Designing a minibinder for a Rhodococcus DUF3846 domain-containing protein

The target, which may be one domain of the full protein: MDEEVLDRGLNLAPHPETQVHPTREDTTMRSLVQVIVIPADPQFPAFKASIEKGDYRAYRKVVGGPFECIDLDDPNVTLFCNEEGKLIGGEFNPRATTLLWTSTPVWRGRDVICGDVVLAGQPDDEGSTTSVPEELITDIFRSETFLVEHKDPEDGEAELVAALHCDYWAALFEAIHLIDARRWEGTVRVVAA

The starting minibinder, 63 residues long: VTLIEVLKLIAEYQRLAKEDGLTPEEAFKKYGKLYEETKKSRKEYKKEALEKNGRRFGFRFRQ

Modelled complex:
């Protein structure tokens, strides 16, 4: 019944031994969250992993030290990266940086993410980290056709362009090219077709 | 070599590796030169970002 104090987003109420009884193994199996690991080195693919709910030591292991969190709206995830990645010789992470830039216009061309990255779902109503959205898993690992969507920041008008027969990361890299070529200032996402 | 060109080279490298059915090590041996050519630029962008924005993004960031 001991709770992890290190987990501020999962700062659960304490206790006790009577709660042990009805669902111990089911609760343990249901305590796993699905995450996506994005290695900085592009010779290694992004991959799925399971992390025990509240086990922020696992996140620290992947990123190689203390982490910071960046919340993205679309995709709806929390991005975990090393808080000192730019200092400690962490390798520039092109896939994570591209994801940051497509989703967050203010950072385009201005900052980079370094080191290995973990994507998880944003915290639920109880402050607990959740699994990445199933749509994102499908997009990254299964989808083979994408459109690029730009949403104009002033009037909110959406424009869908490019039918791309490629994997998710190639679509996302093309989205960055389109942002640059068309001088898009609004949000951009790739949409599985 | 711009950062966008770096990203495009990485996408092409990964596409070729997938098309050839290569392991990560085989892909790096065959096509890794494309990525290695960007090493200086990648270090420069990291240094520039550190100088402009500091070591961290902040605790939470919403769009």
């Amino acid at each position: 019944m001991d709770e992890e104090v290190l987990d501020r987003g999962l700062n659960l109420a304490p206790h006790p031994e009577t709660q042990v009884h009805p669902t111990r193994e089911d609760t343990t199996m249901r305590s796993l969250v699905q995450v996506i690991v994005i290695p900085a080195d592009p010779q290694f693919p992004a991959f799925k992993a399971s992390i025990e709910k509240g086990d922020y030591r696992a996140y620290r292991k992947v990123v190689g030290g203390p982490f910071e969190c960046i919340d993205l709206d679309d995709p709806n995830v929390t991005l975990f990266c090393n808080e000192e990645g730019k200092l400690i010789g962490g390798e520039f992470n092109p896939r994570a940086t591209t994801l940051l830039w497509t989703s967050t216009p203010v950072w385009r061309g201005r900052d980079v993410i370094c080191g290995d990255v973990v994507l998880a779902g944003q915290p639920d109503d109880e402050g607990s980290t959740t699994s990445v959205p199933e749509e994102l898993i499908t997009d990254i690992f299964r989808s083979e056709t994408f459109l690029v969507e730009h949403k104009d920041p002033e009037d909110g008008e959406a424009e869908l362009v490019a039918a791309l027969h490629c994997d998710y990361w190639a679509a996302l890299f093309e989205a960055i090219h389109l942002i640059d070529a068309r001088r898009w200032e609004g949000t951009v996402r790739v949409v599985a077709a | 070599v711009t950062l966008i060109e770096v990203l495009k080279l990485i996408a092409e490298y990964q596409r070729l590796a997938k098309e050839d059915g290569l392991t990560p090590e085989e892909a790096f041996k065959k096509y890794g030169k494309l990525y290695e050519e960007t090493k200086k630029s990648r270090k420069e962008y990291k240094k520039e970002a550190l100088e402009k924005n500091g070591r961290r993004f902040g605790f939470r960031f919403r769009q």

The binder has two helices and a tail. Its first helix lies against the target's Pro42, Phe92, Pro94, Trp101, Phe173 and Ile176. Its second runs past the target's Gln43, Phe44, Glu91 and Lys86, and the tail reaches the strand around the target's Glu68. All structures and outcomes here are computed, so they are presumably sensible estimates, but none has been measured. Each round changes the working design, the best so far, and is compared with it.

What happens with Y35F+L50F in the second helix?

Prediction: Computed binding goes down, and both substitutions are dropped. The binder's Tyr35 originally rests on the target's Pro42, and its Leu50 on the target's Lys86 and Leu87. The variant cannot be placed reliably, so its contacts are unknown. The missing hydroxyl at 35 or the extra bulk at 50 could be responsible.

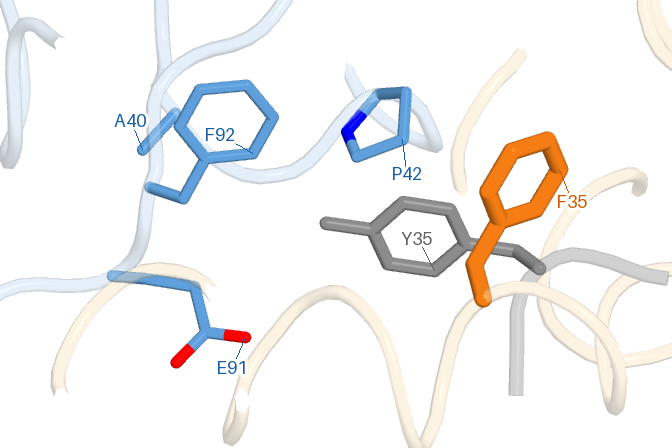
Y35F, overlaid on the earlier pose near the target's Pro42, Glu91 and Phe92, with the old side chain gray, the new one orange and target residues blue. In every panel, a dashed line is a polar contact in that particular model; only those that persist from model to model count as bonds in the text.

What does R42M, also in the second helix, do?

Prediction: It brings a large gain and becomes the working design. The binder's Arg42 forms a salt bridge with the target's Glu91 and touches Phe92. Met42 lies against both and also reaches the target's Pro42 and Pro94, which suggests that this largely nonpolar spot prefers a flexible, uncharged side chain. The binder shifts, and its Lys39 now pairs with the target's Asp41 and Glu91, while some contacts with the target's Lys86 and Asp111 disappear.

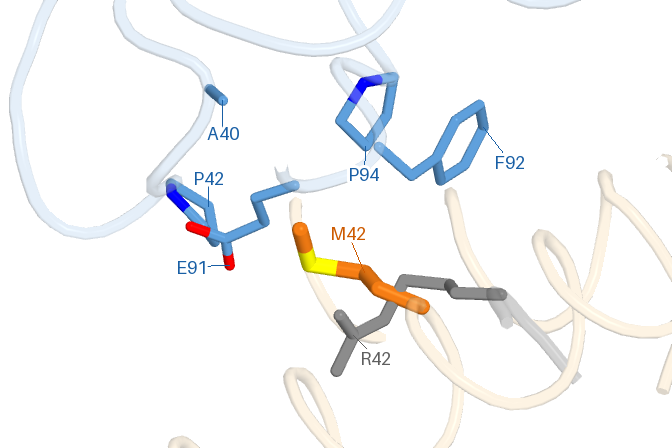
R42M among the target's Pro42, Glu91, Phe92 and Pro94.

How does P24R+R62E fare?

Prediction: The pair scores below the working design and is set aside. In the second helix, Arg24 touches the target's Gln43 and Phe44, as the proline does. In the tail, Arg62 only grazes the target's Cys69, and Glu62 finds no lasting partner. The pose moves, and the binder's Asn53 loses a hydrogen bond to the backbone of the target's Gly109. Neither substitution can be singled out.

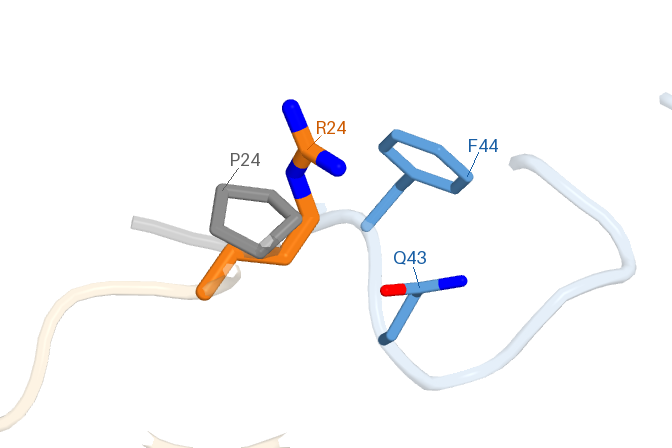
P24R beside the target's Gln43 and Phe44.

What about M42P?

Prediction: Computed binding falls sharply, so Met42 stays. The methionine sits among the target's Pro42, Glu91, Phe92 and Pro94, whereas the variant has no dependable pose. Proline has little reach and lacks the backbone hydrogen that a helix needs, so it probably gives up the packing and distorts the helix too.

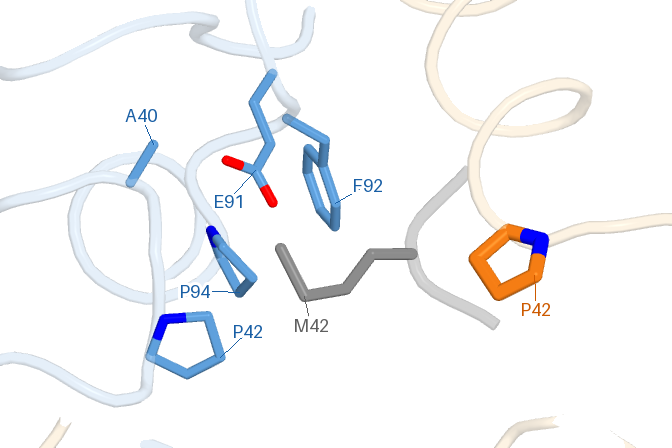
M42P, overlaid on the earlier pose near the target's Pro42, Glu91, Phe92 and Pro94.

Does G58S in the tail make a difference?

Prediction: Computed binding is about level, and the working design keeps its glycine. The binder's Gly58 just brushes the target's Glu68, and Ser58 makes no consistent contact, so little seems to be at stake.

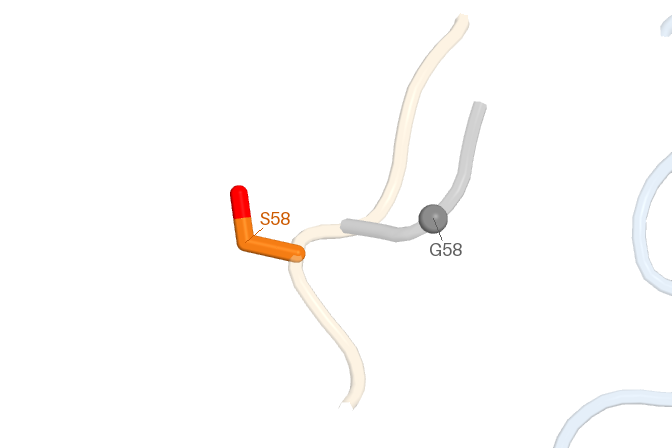
G58S, with the old binder overlaid on the new pose and no target residue close enough to draw.

What comes of Y13H in the first helix?

Prediction: The variant scores about the same and is not kept. The binder's Tyr13 leans on the target's Gln43, while the smaller His13 has no regular partner. The binder's Gln14 also loses its hydrogen bond to the backbone of the target's Pro42, and the tail trades some contacts. These interactions appear to be dispensable.

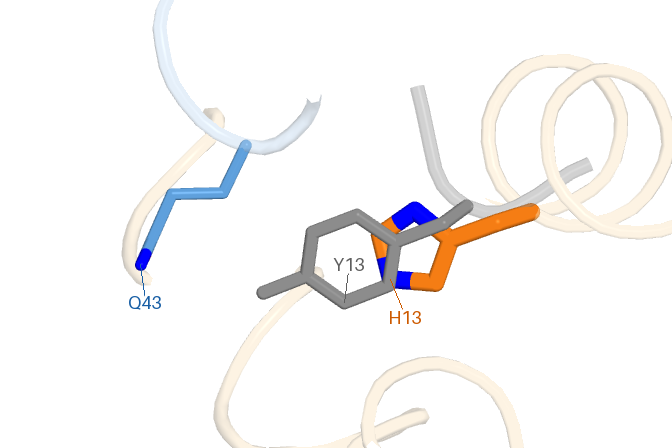
Y13H next to the target's Gln43.

How does the design respond to A11G?

Prediction: The loss is large, and Ala11 stays. This first-helix alanine makes only glancing contact with the target's Phe173, yet the glycine variant cannot be positioned with confidence. So light a contact hardly explains the result. Glycine makes helices less stable, and it may loosen the one that lines this surface.

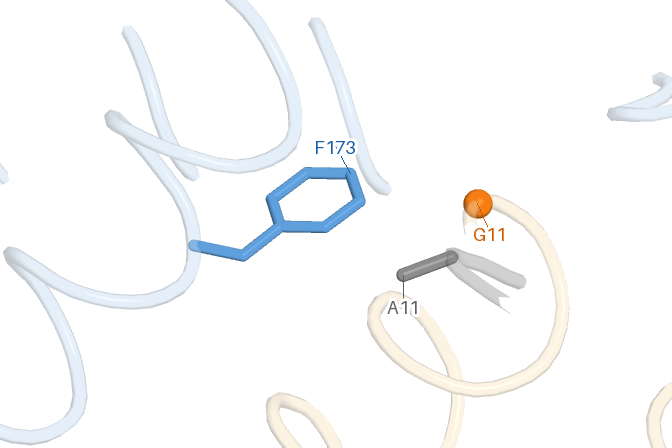
A11G, overlaid on the earlier pose near the target's Phe173.

What is the effect of L3F+G58S?

Prediction: Computed binding goes up, and both substitutions enter the working design. In the first helix, Leu3 touches the target's Phe92 and Trp101. Phe3 keeps these and adds Pro94, Thr97 and Thr98, although the binder's Leu7 lets go of Thr98. Ser58 now hydrogen bonds to the target's Glu68. Since G58S alone makes no clear difference, the likelier cause is the broad ring filling an aromatic-lined pocket, but the serine may help in combination.

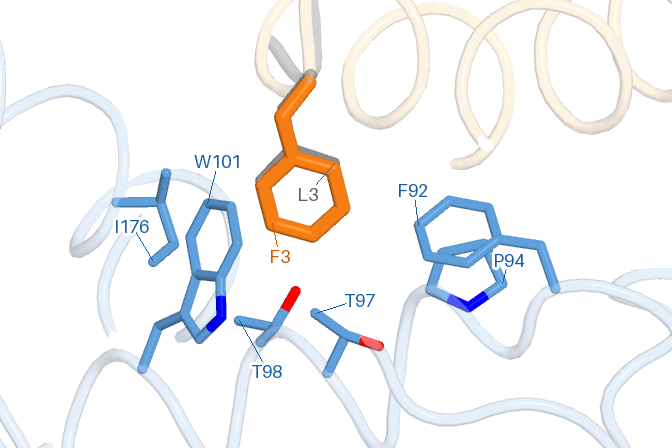
L3F among the target's Phe92, Pro94, Thr97, Thr98 and Trp101.

Does F61K in the tail change anything?

Prediction: Computed binding holds steady, and Phe61 is retained. In this model the binder's ring skims the target's Ile70 and Asp71, and the lysine skims Glu68 and Cys69. The added positive charge forms no salt bridge despite the acidic neighbors, so one faint contact seems simply to replace another.

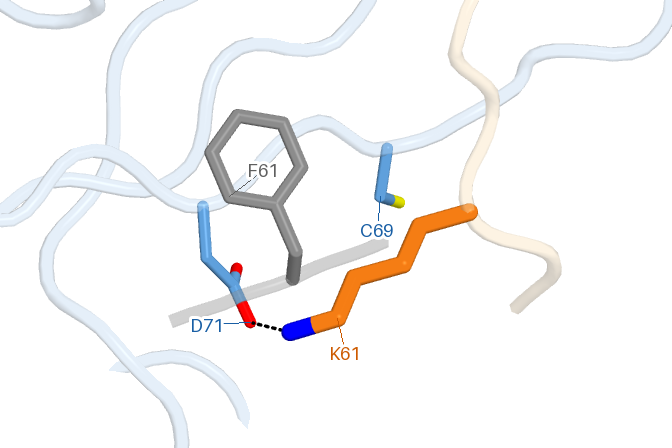
F61K near the target's Cys69 and Asp71, with the old binder overlaid on the new pose.

And F59L, close by?

Prediction: There is no clear gain or loss, and the working design stands. The binder's Phe59 rests on the target's Trp107, while Leu59 only grazes Glu68. The contact between the rings apparently contributes little.

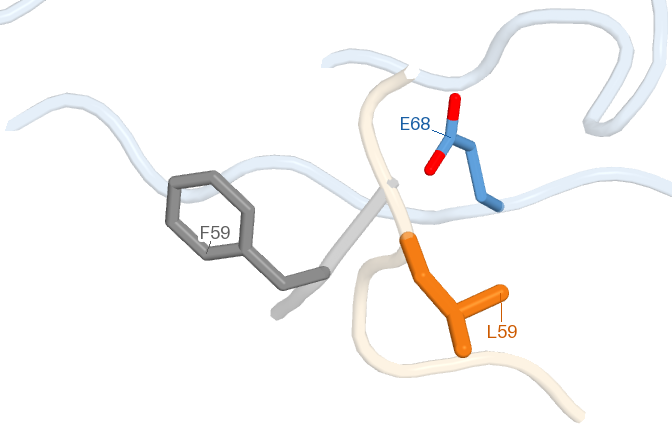
F59L near the target's Glu68, with the old binder overlaid on the new pose.

What follows from F3Q?

Prediction: The variant scores far below the working design, which keeps Phe3. That ring nestles against the target's Phe92, Pro94, Thr97, Thr98 and Trp101, and with glutamine no trustworthy pose emerges. A polar amide is probably a poor fit for a pocket that accepts leucine and seems to prefer phenylalanine.

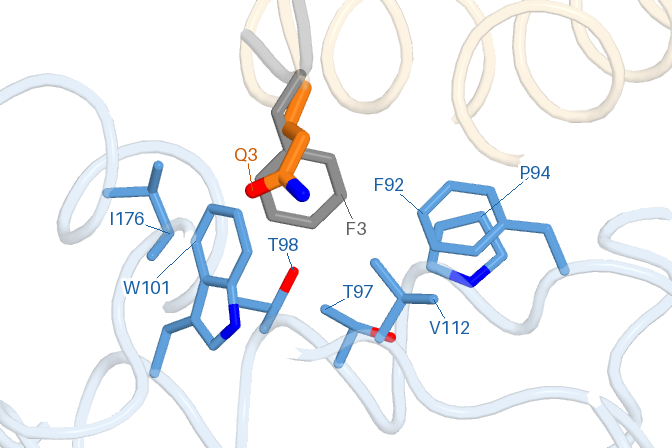
F3Q, overlaid on the earlier pose among the target's Phe92, Pro94, Thr97, Thr98 and Trp101.

Where does F59N lead?

Prediction: Computed binding is essentially unchanged, and the substitution is left out. The binder's Asn59 gives up the phenylalanine's contact with the target's Trp107 and finds no stable replacement. With aromatic, aliphatic and polar side chains all doing about equally well, this position looks permissive.

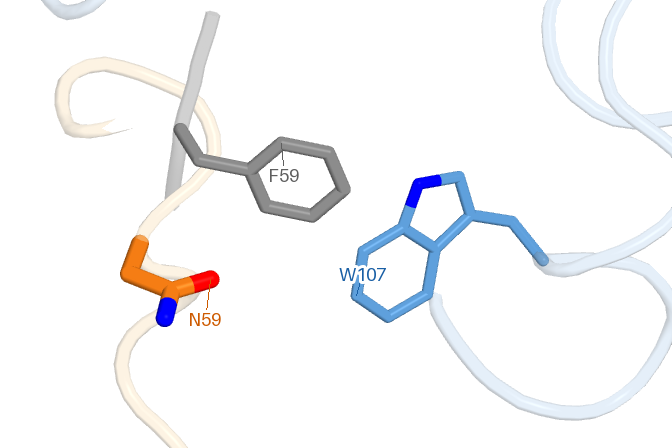
F59N near the target's Trp107.

What does P24D+L50E do in the second helix?

Prediction: The pair diminishes computed binding and is discarded. The binder's Asp24 keeps the proline's contact with the target's Phe44 but loses Gln43. Glu50 hardly reaches the target's Lys86, on which Leu50 rests, and makes no salt bridge despite the opposite charges. The binder's Phe3 does pick up the target's Ile176. Thinner packing at either substituted position could explain the loss.

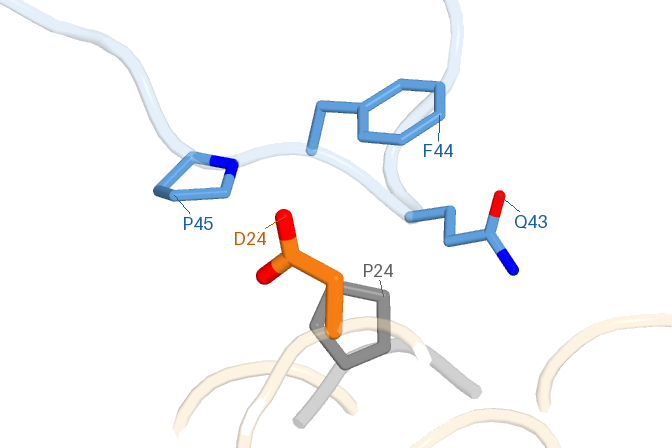
P24D beside the target's Gln43, Phe44 and Pro45.

How does Q14R in the first helix turn out?

Prediction: It boosts computed binding and joins the working design. The binder's Gln14 hydrogen bonds to the backbone of the target's Pro42. Arg14 instead forms a salt bridge with the target's Asp167 and lies against Trp169. A long, positively charged side chain suits an acid next to an aromatic ring, and this seems to outweigh repulsion from the target's nearby Arg95.

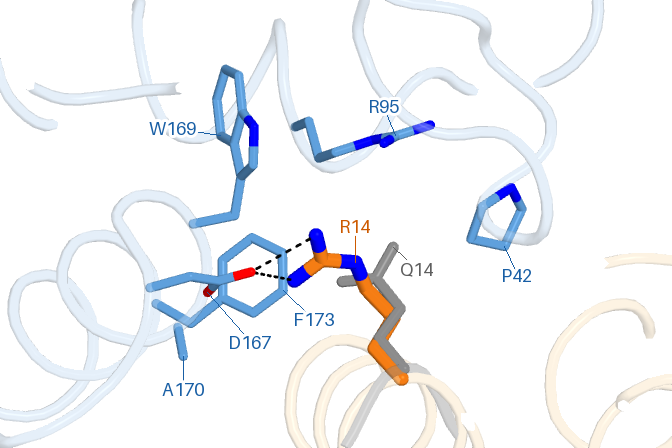
Q14R with the target's Pro42, Arg95, Asp167 and Trp169.

What happens with N53E, at the end of the second helix?

Prediction: Computed binding drops steeply, so Asn53 stays. The asparagine hydrogen bonds to the backbone of the target's Gly109 and rests on Arg110, whereas Glu53 makes only marginal contact with Arg110. The pose shifts, and the binder's Arg14 comes off the target's Trp169. Glutamate's side chain cannot donate a hydrogen bond to a backbone carbonyl, which may be why it fits poorly even beside a positive charge.

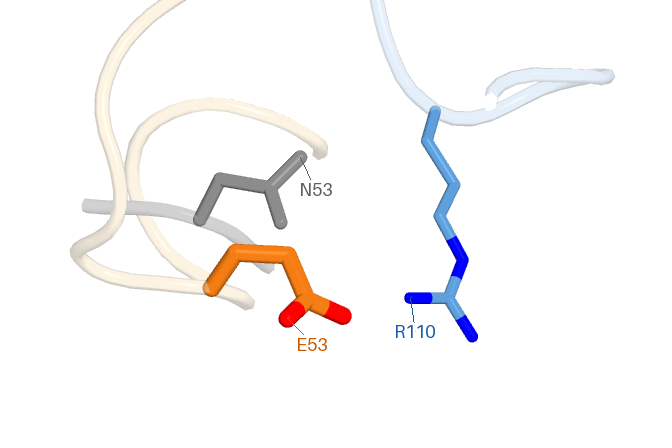
N53E near the target's Arg110, with the old binder overlaid on the new pose.

What about I4M in the first helix?

Prediction: It scores on a par with the working design, which keeps Ile4. The isoleucine touches the target's Asp180, and the methionine touches Ile176 and His177 instead. Either nonpolar side chain seems able to find a resting place on this target helix.

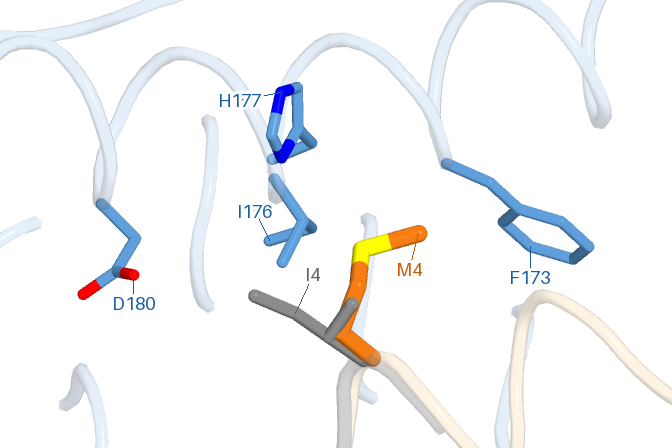
I4M near the target's Ile176, His177 and Asp180.

How does F61R compare?

Prediction: Computed binding stays about where it is, and the substitution is not adopted. Here the binder's Phe61 lies on the target's Ile70, Asp71 and Trp107, while Arg61 forms a salt bridge with Glu68. The charge pair may just offset the lost packing, though the similar result with lysine suggests that this position matters little.

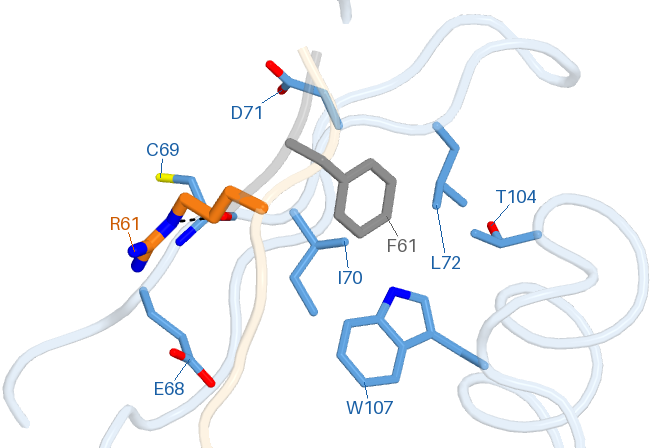
F61R near the target's Glu68, Ile70, Asp71 and Trp107.

The best design overall carries L3F+Q14R+R42M+G58S. It is predicted to bind far better than the starting design, and its modelled interface is confident.

Its sequence: VTFIEVLKLIAEYRRLAKEDGLTPEEAFKKYGKLYEETKKSMKEYKKEALEKNGRRFSFRFRQ

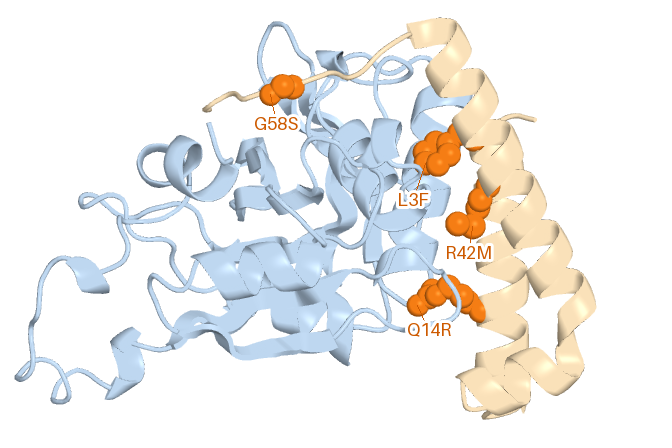
The whole final complex, with the target pale blue, the binder pale orange and the side chains that differ from the start as orange spheres.

What does this target want from a binder?

The predictions favor nonpolar packing around the target's Phe92 and Pro94. That means a large aromatic side chain at binder position 3, reaching the target's Trp101, and a flexible hydrophobic one such as methionine at 42. The binder's Leu7 and Ile10 extend this surface to the target's Phe173, though neither is varied here.

Around that core, the predictions favor specific polar partners: arginine at binder position 14 for the target's Asp167 and Trp169, and asparagine at 53 for the backbone of the target's Gly109. The binder's Lys39, also untested, pairs with the target's Asp41 and Glu91. Binder positions 4, 13, 58, 59 and 61 tolerate the alternatives tried, and even a new salt bridge from the tail brings no predicted gain.

The predictions argue most strongly against glutamine at binder position 3, glycine at 11, proline at 42 and glutamate at 53. Substitutions at 24, 35, 50 and 62 lower computed binding in pairs, so their individual effects remain open.